Client: The target is a Paenibacillus thioesterase: MNPQSMDSSWLHIPNPRPDARLRLVCFPYAGGSAAIYRDWPTALSSEIEVVAIQLPGRGSRFLDKPIGDLTGNIEPILAALIPYLEDKPFVLFGHSMGAMLAYESAKRLERTLPGSLKHLFVSAFQAVQLPRTDRERYLLSDKELKEELRRLNGTPEALLQNDELMELYLPTIRMDMQLCDTYAYEECSPLACALTAFGGVADTGISEEDMQAWETQTGEAFELYMLPGDHFFIHSESEQLLQLLSRKLEQILHSSALS

The starting nanobody, numbered sequentially, is: EVQLVESGGGLVQPGGSLTLSCAASGFTVSRVITAWYRQAPGKKRELVAGIAPNGKTKYADSVKGRFTISRDNAKNSVYLQMNSLRAEDTAVYYCAAIIYEPNYRGFNDFYWGQGTLVTVSS

Predicted complex (target, then binder):
Amino acid sequence: MNPQSMDSSWLHIPNPRPDARLRLVCFPYAGGSAAIYRDWPTALSSEIEVVAIQLPGRGSRFLDKPIGDLTGNIEPILAALIPYLEDKPFVLFGHSMGAMLAYESAKRLERTLPGSLKHLFVSAFQAVQLPRTDRERYLLSDKELKEELRRLNGTPEALLQNDELMELYLPTIRMDMQLCDTYAYEECSPLACALTAFGGVADTGISEEDMQAWETQTGEAFELYMLPGDHFFIHSESEQLLQLLSRKLEQILHSSALS
Amino acid sequence: EVQLVESGGGLVQPGGSLTLSCAASGFTVSRVITAWYRQAPGKKRELVAGIAPNGKTKYADSVKGRFTISRDNAKNSVYLQMNSLRAEDTAVYYCAAIIYEPNYRGFNDFYWGQGTLVTVSS
């Protein structure tokens, strides 16, 4: 595998920028792939290299068995990330399931690459210390799970109407939901980096208070932005989200701690 | 236009062998995931074997050690060598292209051939 044009199977870098000053590592929501972040480099400064996590069971890894537990995902993610991130500072972004993975990666990366993580961005996932209200979605029947996906408005209707395709994708989606539903937060010290949270005003599953509670997970600055849209505002409000994100990334790029 | 045409199915006795072929057009087989699926009467379509662009292969547990997927990039074709066939291998076998050009939500597109029938009986 060529390190400049290909990463490990866990890392996708669609627009390599070897001279970038900062890496943005992006984690997908349940059922999603690295393709979520395909166009993000064009919306962000050339000083930023986007590194999108590709989980097994989707996209280029469709033939790989999906993994439904935290340790089984986090360990190989970090094994791929640490060698790649050693040379410059980085930030993490995650949406929904991806926010939980980004947080758990942040805790571990602060220990293994101290001082290099400059910011955590979490989107559409309640603060990890809060009790979860939905721990059994992965146990739903295929029919019930399909209707849950329709309610969440995160799956194309053309796919939902194609029973053969849904049978191919449901196992991956179910394992991603199992990861979220069975996630167990272990209390630990707040992060030593700043944290920005994004929530959706119309996200019926995650309130503004649920996102505000992320403040306790950092010992540094905290900001919350509530965007219009439902759980999938990462797509419906992508322009506004990327404008906010880009502004924060510019502040990081120009900080004396990075130079 | 993406097209997949299977051939090589037929009637074979238990313990026998068959080779299935899949001629592809409209895409390059070495640049996508290609796979063989099968569907027995009254059952769901299931993965039999797949091959990724980098050559990594995967097999269903029920066929591992008996079936081999391969591809010929010059002929833009994918093959399934089936050995030690059993009655439970009876199915319509479909060639699939799994193309990573997802919508913005990250799903693959699937393209199917018409299928070729394999019947294993004495």

Consultant: All structures and binding effects here are computed estimates, untested by experiment.

Client: Binder N108, in CDR3, hydrogen-bonds to the target's G59 backbone and Y169. Does N108W hurt or help binding?

Consultant: It is predicted to hurt. Tryptophan lies against target R58, G59, F62 and Y169 but loses both side-chain hydrogen bonds, which probably matter more than added bulk.

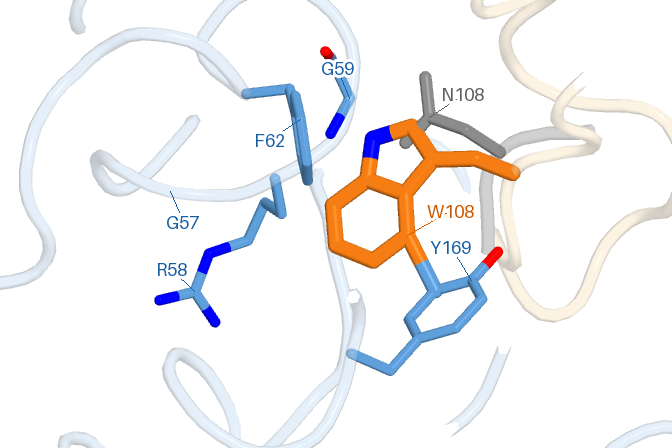
N108W (old side chain gray, new orange) is shown with target G59, F62 and Y169 (blue). Here and below, any dashes link polar atoms that lie close in one sampled model; only those that persist from model to model count as bonds in the text.

Client: In CDR3, Y104 touches target H235, and F110 touches target F62, L165, L168 and Y169. Are Y104W and F110Y together likely to reinforce the interaction?

Consultant: No, they are expected to undermine it severely. No reliable pose emerges, so contacts cannot explain the loss or single out either replacement.

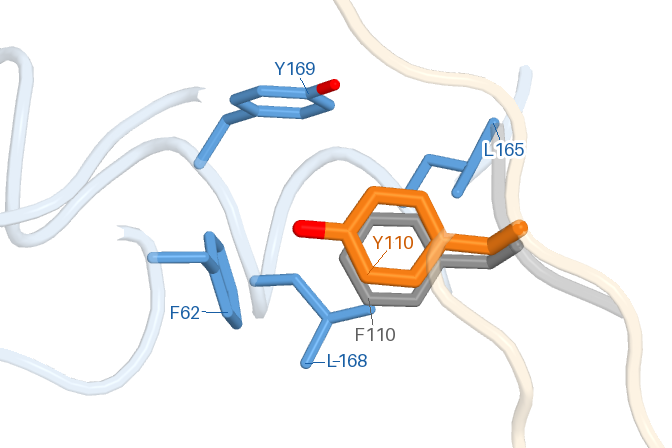
F110Y is shown with target F62, L165, L168 and Y169.

Client: Binder Y104 and R105 both touch target H235, and R105 also hydrogen-bonds to the target's G154 backbone. Is the Y104E, R105W variant stronger or weaker?

Consultant: Stronger, by prediction, so it becomes the template for further replacements. W105 rests on target P156 and H235, while E104 only grazes target I36 and H235. The broad indole may suit those rings, though neither replacement is isolated here.

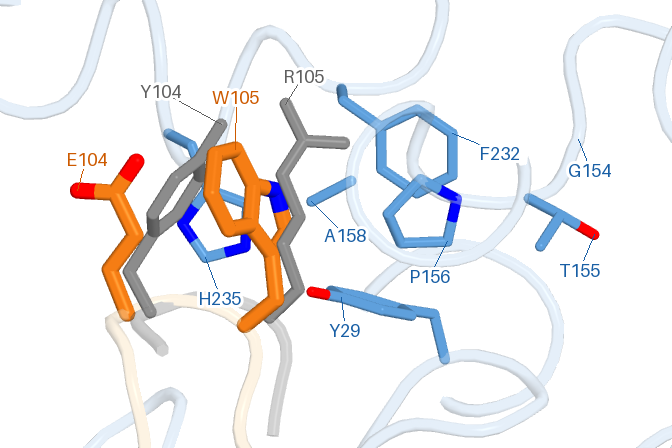
Y104E and R105W are shown with target G154, P156 and H235.

Client: I51, in CDR2, only brushes target L63. What's the outcome of I51Q?

Consultant: No meaningful shift is predicted, and the template stays. Glutamine is just as peripheral, which probably explains the tolerance.

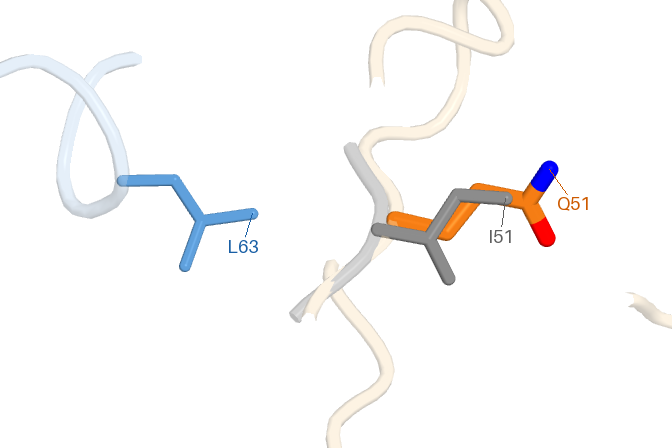
I51Q is shown with target L63.

Client: Binder F110 sits against target F62, L165, L168 and Y169. Does F110Y alone make a better binder than the template?

Consultant: No, a poorer one is predicted. Tyrosine keeps those neighbors, but binder Y100 loses target A35, and binder W105 loses target H235. A hydroxyl may fit this largely hydrophobic patch poorly and shift the loop.

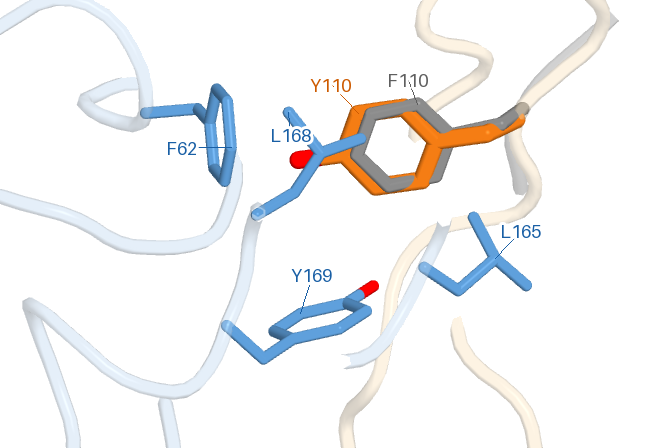
F110Y is shown with target F62, L165, L168 and Y169.

Client: Binder I51 grazes target L63, and binder I98 touches target F62. Binder Y100 contacts target G59 and S60, with hydrogen bonds to A35 and Q54. How would I51A, I98F and Y100H change engagement?

Consultant: They weaken modeled engagement. A51 and F98 keep their predecessors' contacts, but H100 finds no stable partner, and binder N108 loses its side-chain hydrogen bonds. Histidine may be too short, though the three effects cannot be separated.

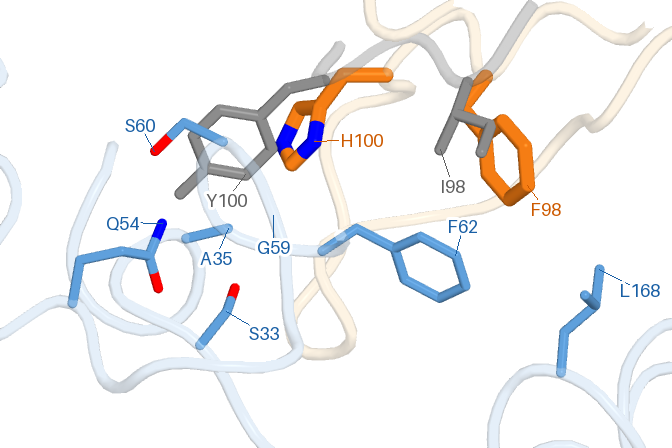
I98F and Y100H are shown with target A35, Q54, G59 and F62.

Client: Binder N108 bridges target G59 and Y169. Does N108Y hurt or help?

Consultant: It hurts predicted binding greatly. Tyrosine still bonds to G59 and keeps the backbone bond to Y169, but the side-chain bond to Y169 goes, and binder Y100 loses target Q54 and S60. As with tryptophan, a large ring seems a poor substitute for the compact amide.

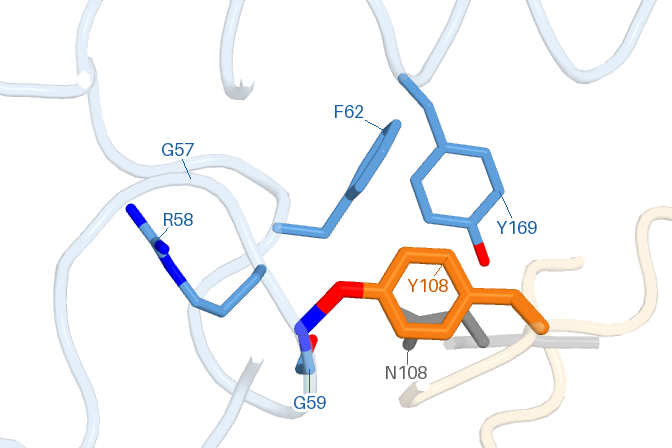
N108Y is shown with target G59 and Y169.

Client: Binder W105 rests on target P156 and H235. Is W105I likely to reinforce the interaction?

Consultant: No, it is expected to undermine it. Isoleucine only skims target Y29 and H235, suggesting that hydrophobicity without the indole's reach is insufficient.

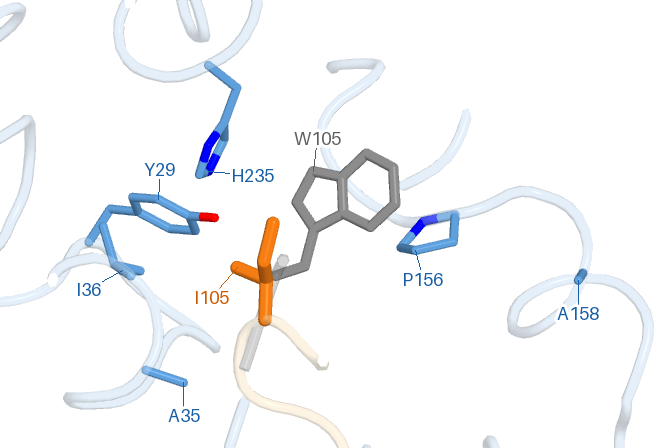
W105I is shown with target Y29, P156 and H235.

Client: Binder G106 hydrogen-bonds through its backbone to target S33, and binder F107 touches target L159, L165 and Y169. Is the G106T, F107N variant stronger or weaker?

Consultant: Weaker, as modeled. The roles swap: T106 meets L159 and Y169, while N107 bonds to S33. Binder N108 also loses a bond to Y169. The loop probably rearranges, covering the hydrophobic patch less well.

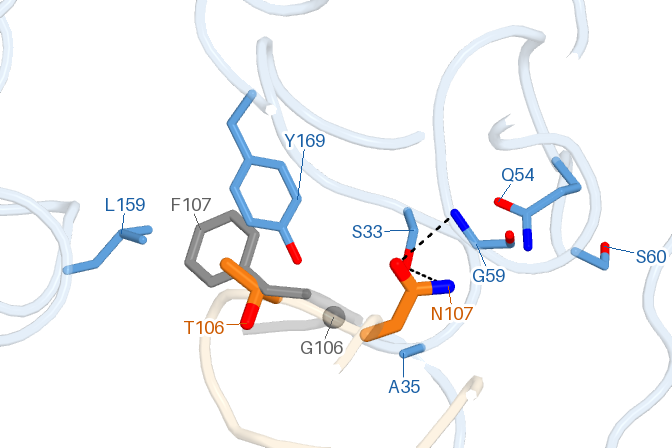
G106T and F107N are shown with target S33, L159 and Y169.

Client: Binder E104 lightly touches target I36 and H235. What's the outcome of E104R?

Consultant: A reduction in predicted binding. R104 gains a backbone hydrogen bond to target Y29, while binder Y100 loses target S60. Positive charge may be unwelcome here, but the contacts show no clear cause.

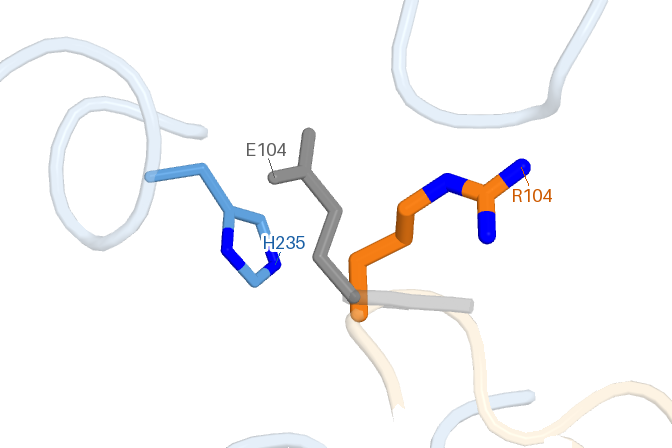
E104R is shown with target H235.

Client: Binder F107 lies against target L159, L165 and Y169. Is the F107I version a better binder than the template?

Consultant: Yes, it is predicted to be better and becomes the template. Isoleucine keeps L159 and Y169 while giving up L165. A compact, branched hydrophobe may fit these helical residues more comfortably.

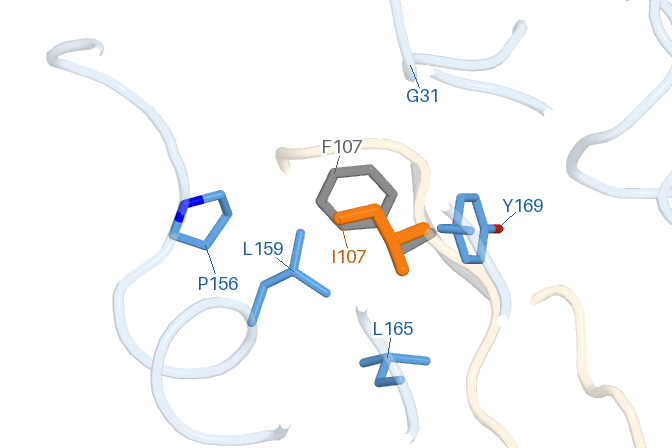
F107I is shown with target L159, L165 and Y169.

Client: Binder K58, in CDR2, bonds to the target's L63 backbone, and binder I98 touches target F62. Binder Y100 bonds to target S33, A35 and Q54. How would K58N, I98P and Y100R change engagement?

Consultant: They weaken predicted engagement sharply, leaving no dependable pose to inspect. Proline might distort CDR3, and arginine removes an aromatic ring, but no single replacement can be blamed.

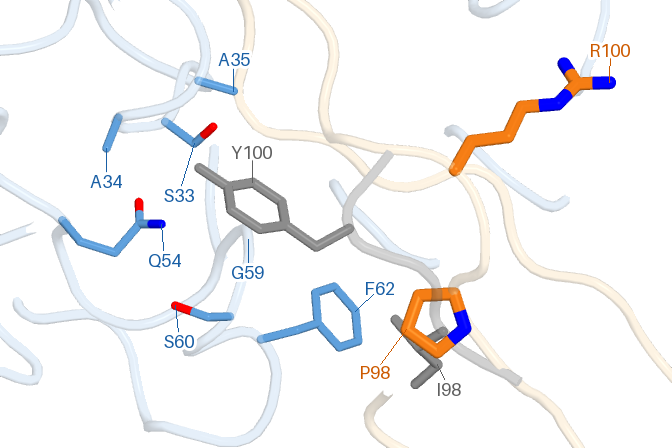
I98P and Y100R are laid onto the earlier design's pose beside target A35, Q54 and F62.

Client: Binder W105 now touches target G154, P156, F232 and H235, while binder I107 touches target L159 and Y169. Do W105I and I107P hurt or help?

Consultant: They hurt badly in the prediction. I105 moves to target Y169, P107 scarcely reaches target L165, and binder K44 loses its salt bridge to target E167. Removing the indole while constraining the backbone probably displaces the loop.

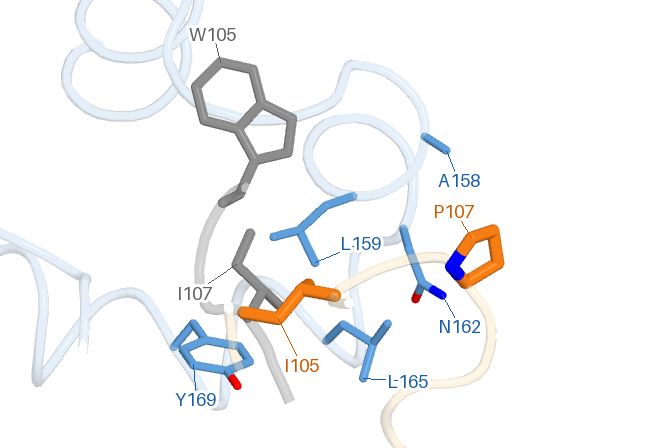
W105I and I107P are shown near target L165 and Y169, with the old binder laid onto the new pose.

Client: P102, in CDR3, leans on target R38 and bonds to it through the backbone. Is P102R likely to reinforce the interaction?

Consultant: Yes, reinforcement is predicted, and this becomes the template. R102 hardly contacts R38, but binder E101 takes over the backbone bond and settles on target A35, while binder Y100 loses target A35 and Q54. Removing proline may let the loop reseat favorably.

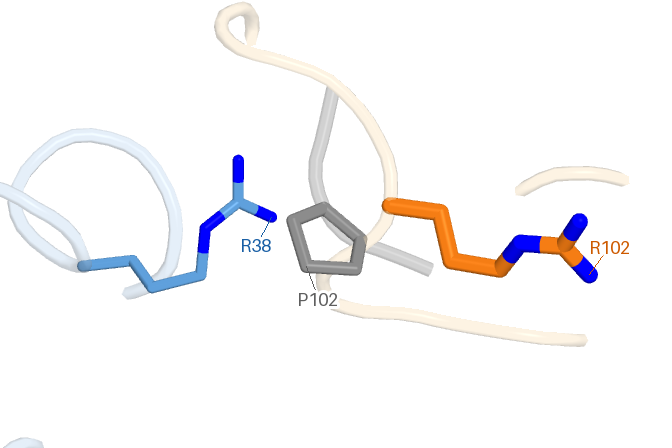
P102R is shown with target R38.

Client: Binder E101 contacts target A35 and R38 and hydrogen-bonds to target H12. Is the E101L variant stronger or weaker?

Consultant: Weaker, by prediction, despite some new packing elsewhere. Leucine keeps A35 and R38 but loses H12, and binder E104 loses its backbone bond to target H235. An acidic side chain may be preferable near the positive R38.

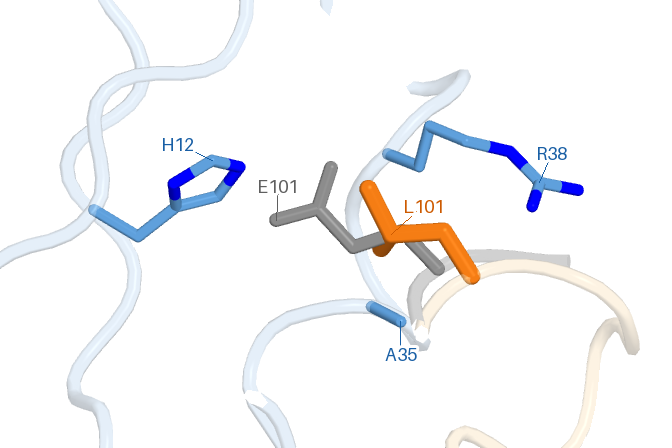
E101L is shown with target H12, A35 and R38.

Client: Binder A52, in CDR2, grazes target L63, binder Y100 covers target G59 and S60, and binder E101 contacts target H12, A35 and R38. What's the outcome of A52T, Y100F and E101D?

Consultant: A predicted improvement, and all three enter the template. T52 stays peripheral, F100 covers the same residues, and D101 keeps A35 and R38. The tyrosine hydroxyl and the H12 bond appear dispensable here, but the contacts do not explain the gain.

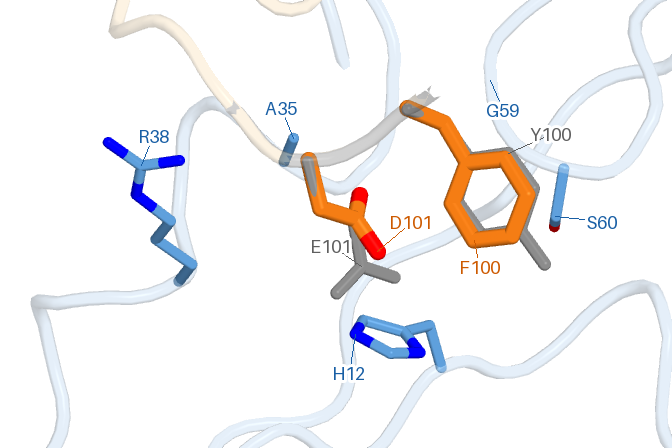
Y100F and E101D are shown with target H12, R38, G59 and S60.

Client: Binder F100 covers target G59 and S60, binder I107 touches target A158, L159, L165 and Y169, and binder F110 touches target F62, L165 and L168. Is the F100L, I107L, F110Y variant a better binder?

Consultant: No, it is predicted to be much poorer. L100 loses G59, L107 loses A158 and L165, and salt bridges to target D64 and E167 disappear. Y110 gains a hydrogen bond to Y169, apparently too little to offset those losses.

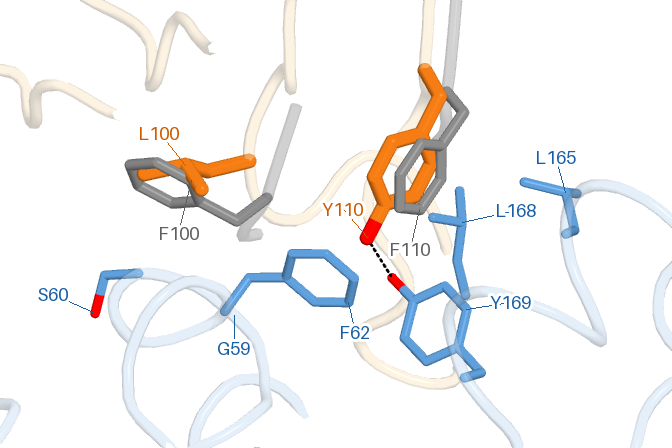
F100L and F110Y are shown with target G59, S60, F62 and Y169.

Client: Which design comes out best overall?

Consultant: The one carrying A52T, Y100F, E101D, P102R, Y104E, R105W and F107I, predicted to bind far better than the start, with a confidently modeled interface: EVQLVESGGGLVQPGGSLTLSCAASGFTVSRVITAWYRQAPGKKRELVAGITPNGKTKYADSVKGRFTISRDNAKNSVYLQMNSLRAEDTAVYYCAAIIFDRNEWGINDFYWGQGTLVTVSS

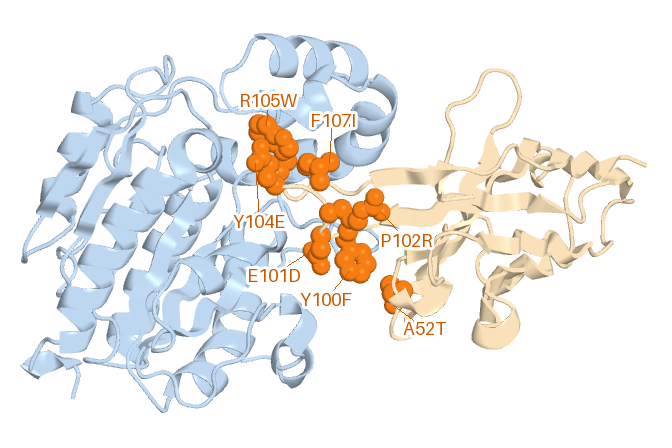
The final complex shows the target in pale blue, the binder in pale orange and the changed side chains as orange spheres.

Client: What does this target want from a binder?

Consultant: The predictions favor a CDR3 with well-fitted hydrophobic side chains: a phenyl ring at 100 over target G59 and S60, tryptophan at 105 against target P156, F232 and H235, isoleucine at 107 by target L159 and Y169, and phenylalanine at 110 among target F62, L165 and L168.

Between them, they favor acidic residues at 101 and 104, arginine over proline at 102, and asparagine at 108. Glycine at 106 bonds to target S33, though its contribution is never isolated. Outside CDR3, binder K44, R45 and K56 form modeled salt bridges with acidic target residues, but are never varied.

They disfavor large rings at 108, tyrosine at 110, isoleucine at 105, arginine at 104 and leucine at 101. Prolines at 98 or 107 and replacements at 100 other than phenylalanine also look risky, although they appear only in combinations.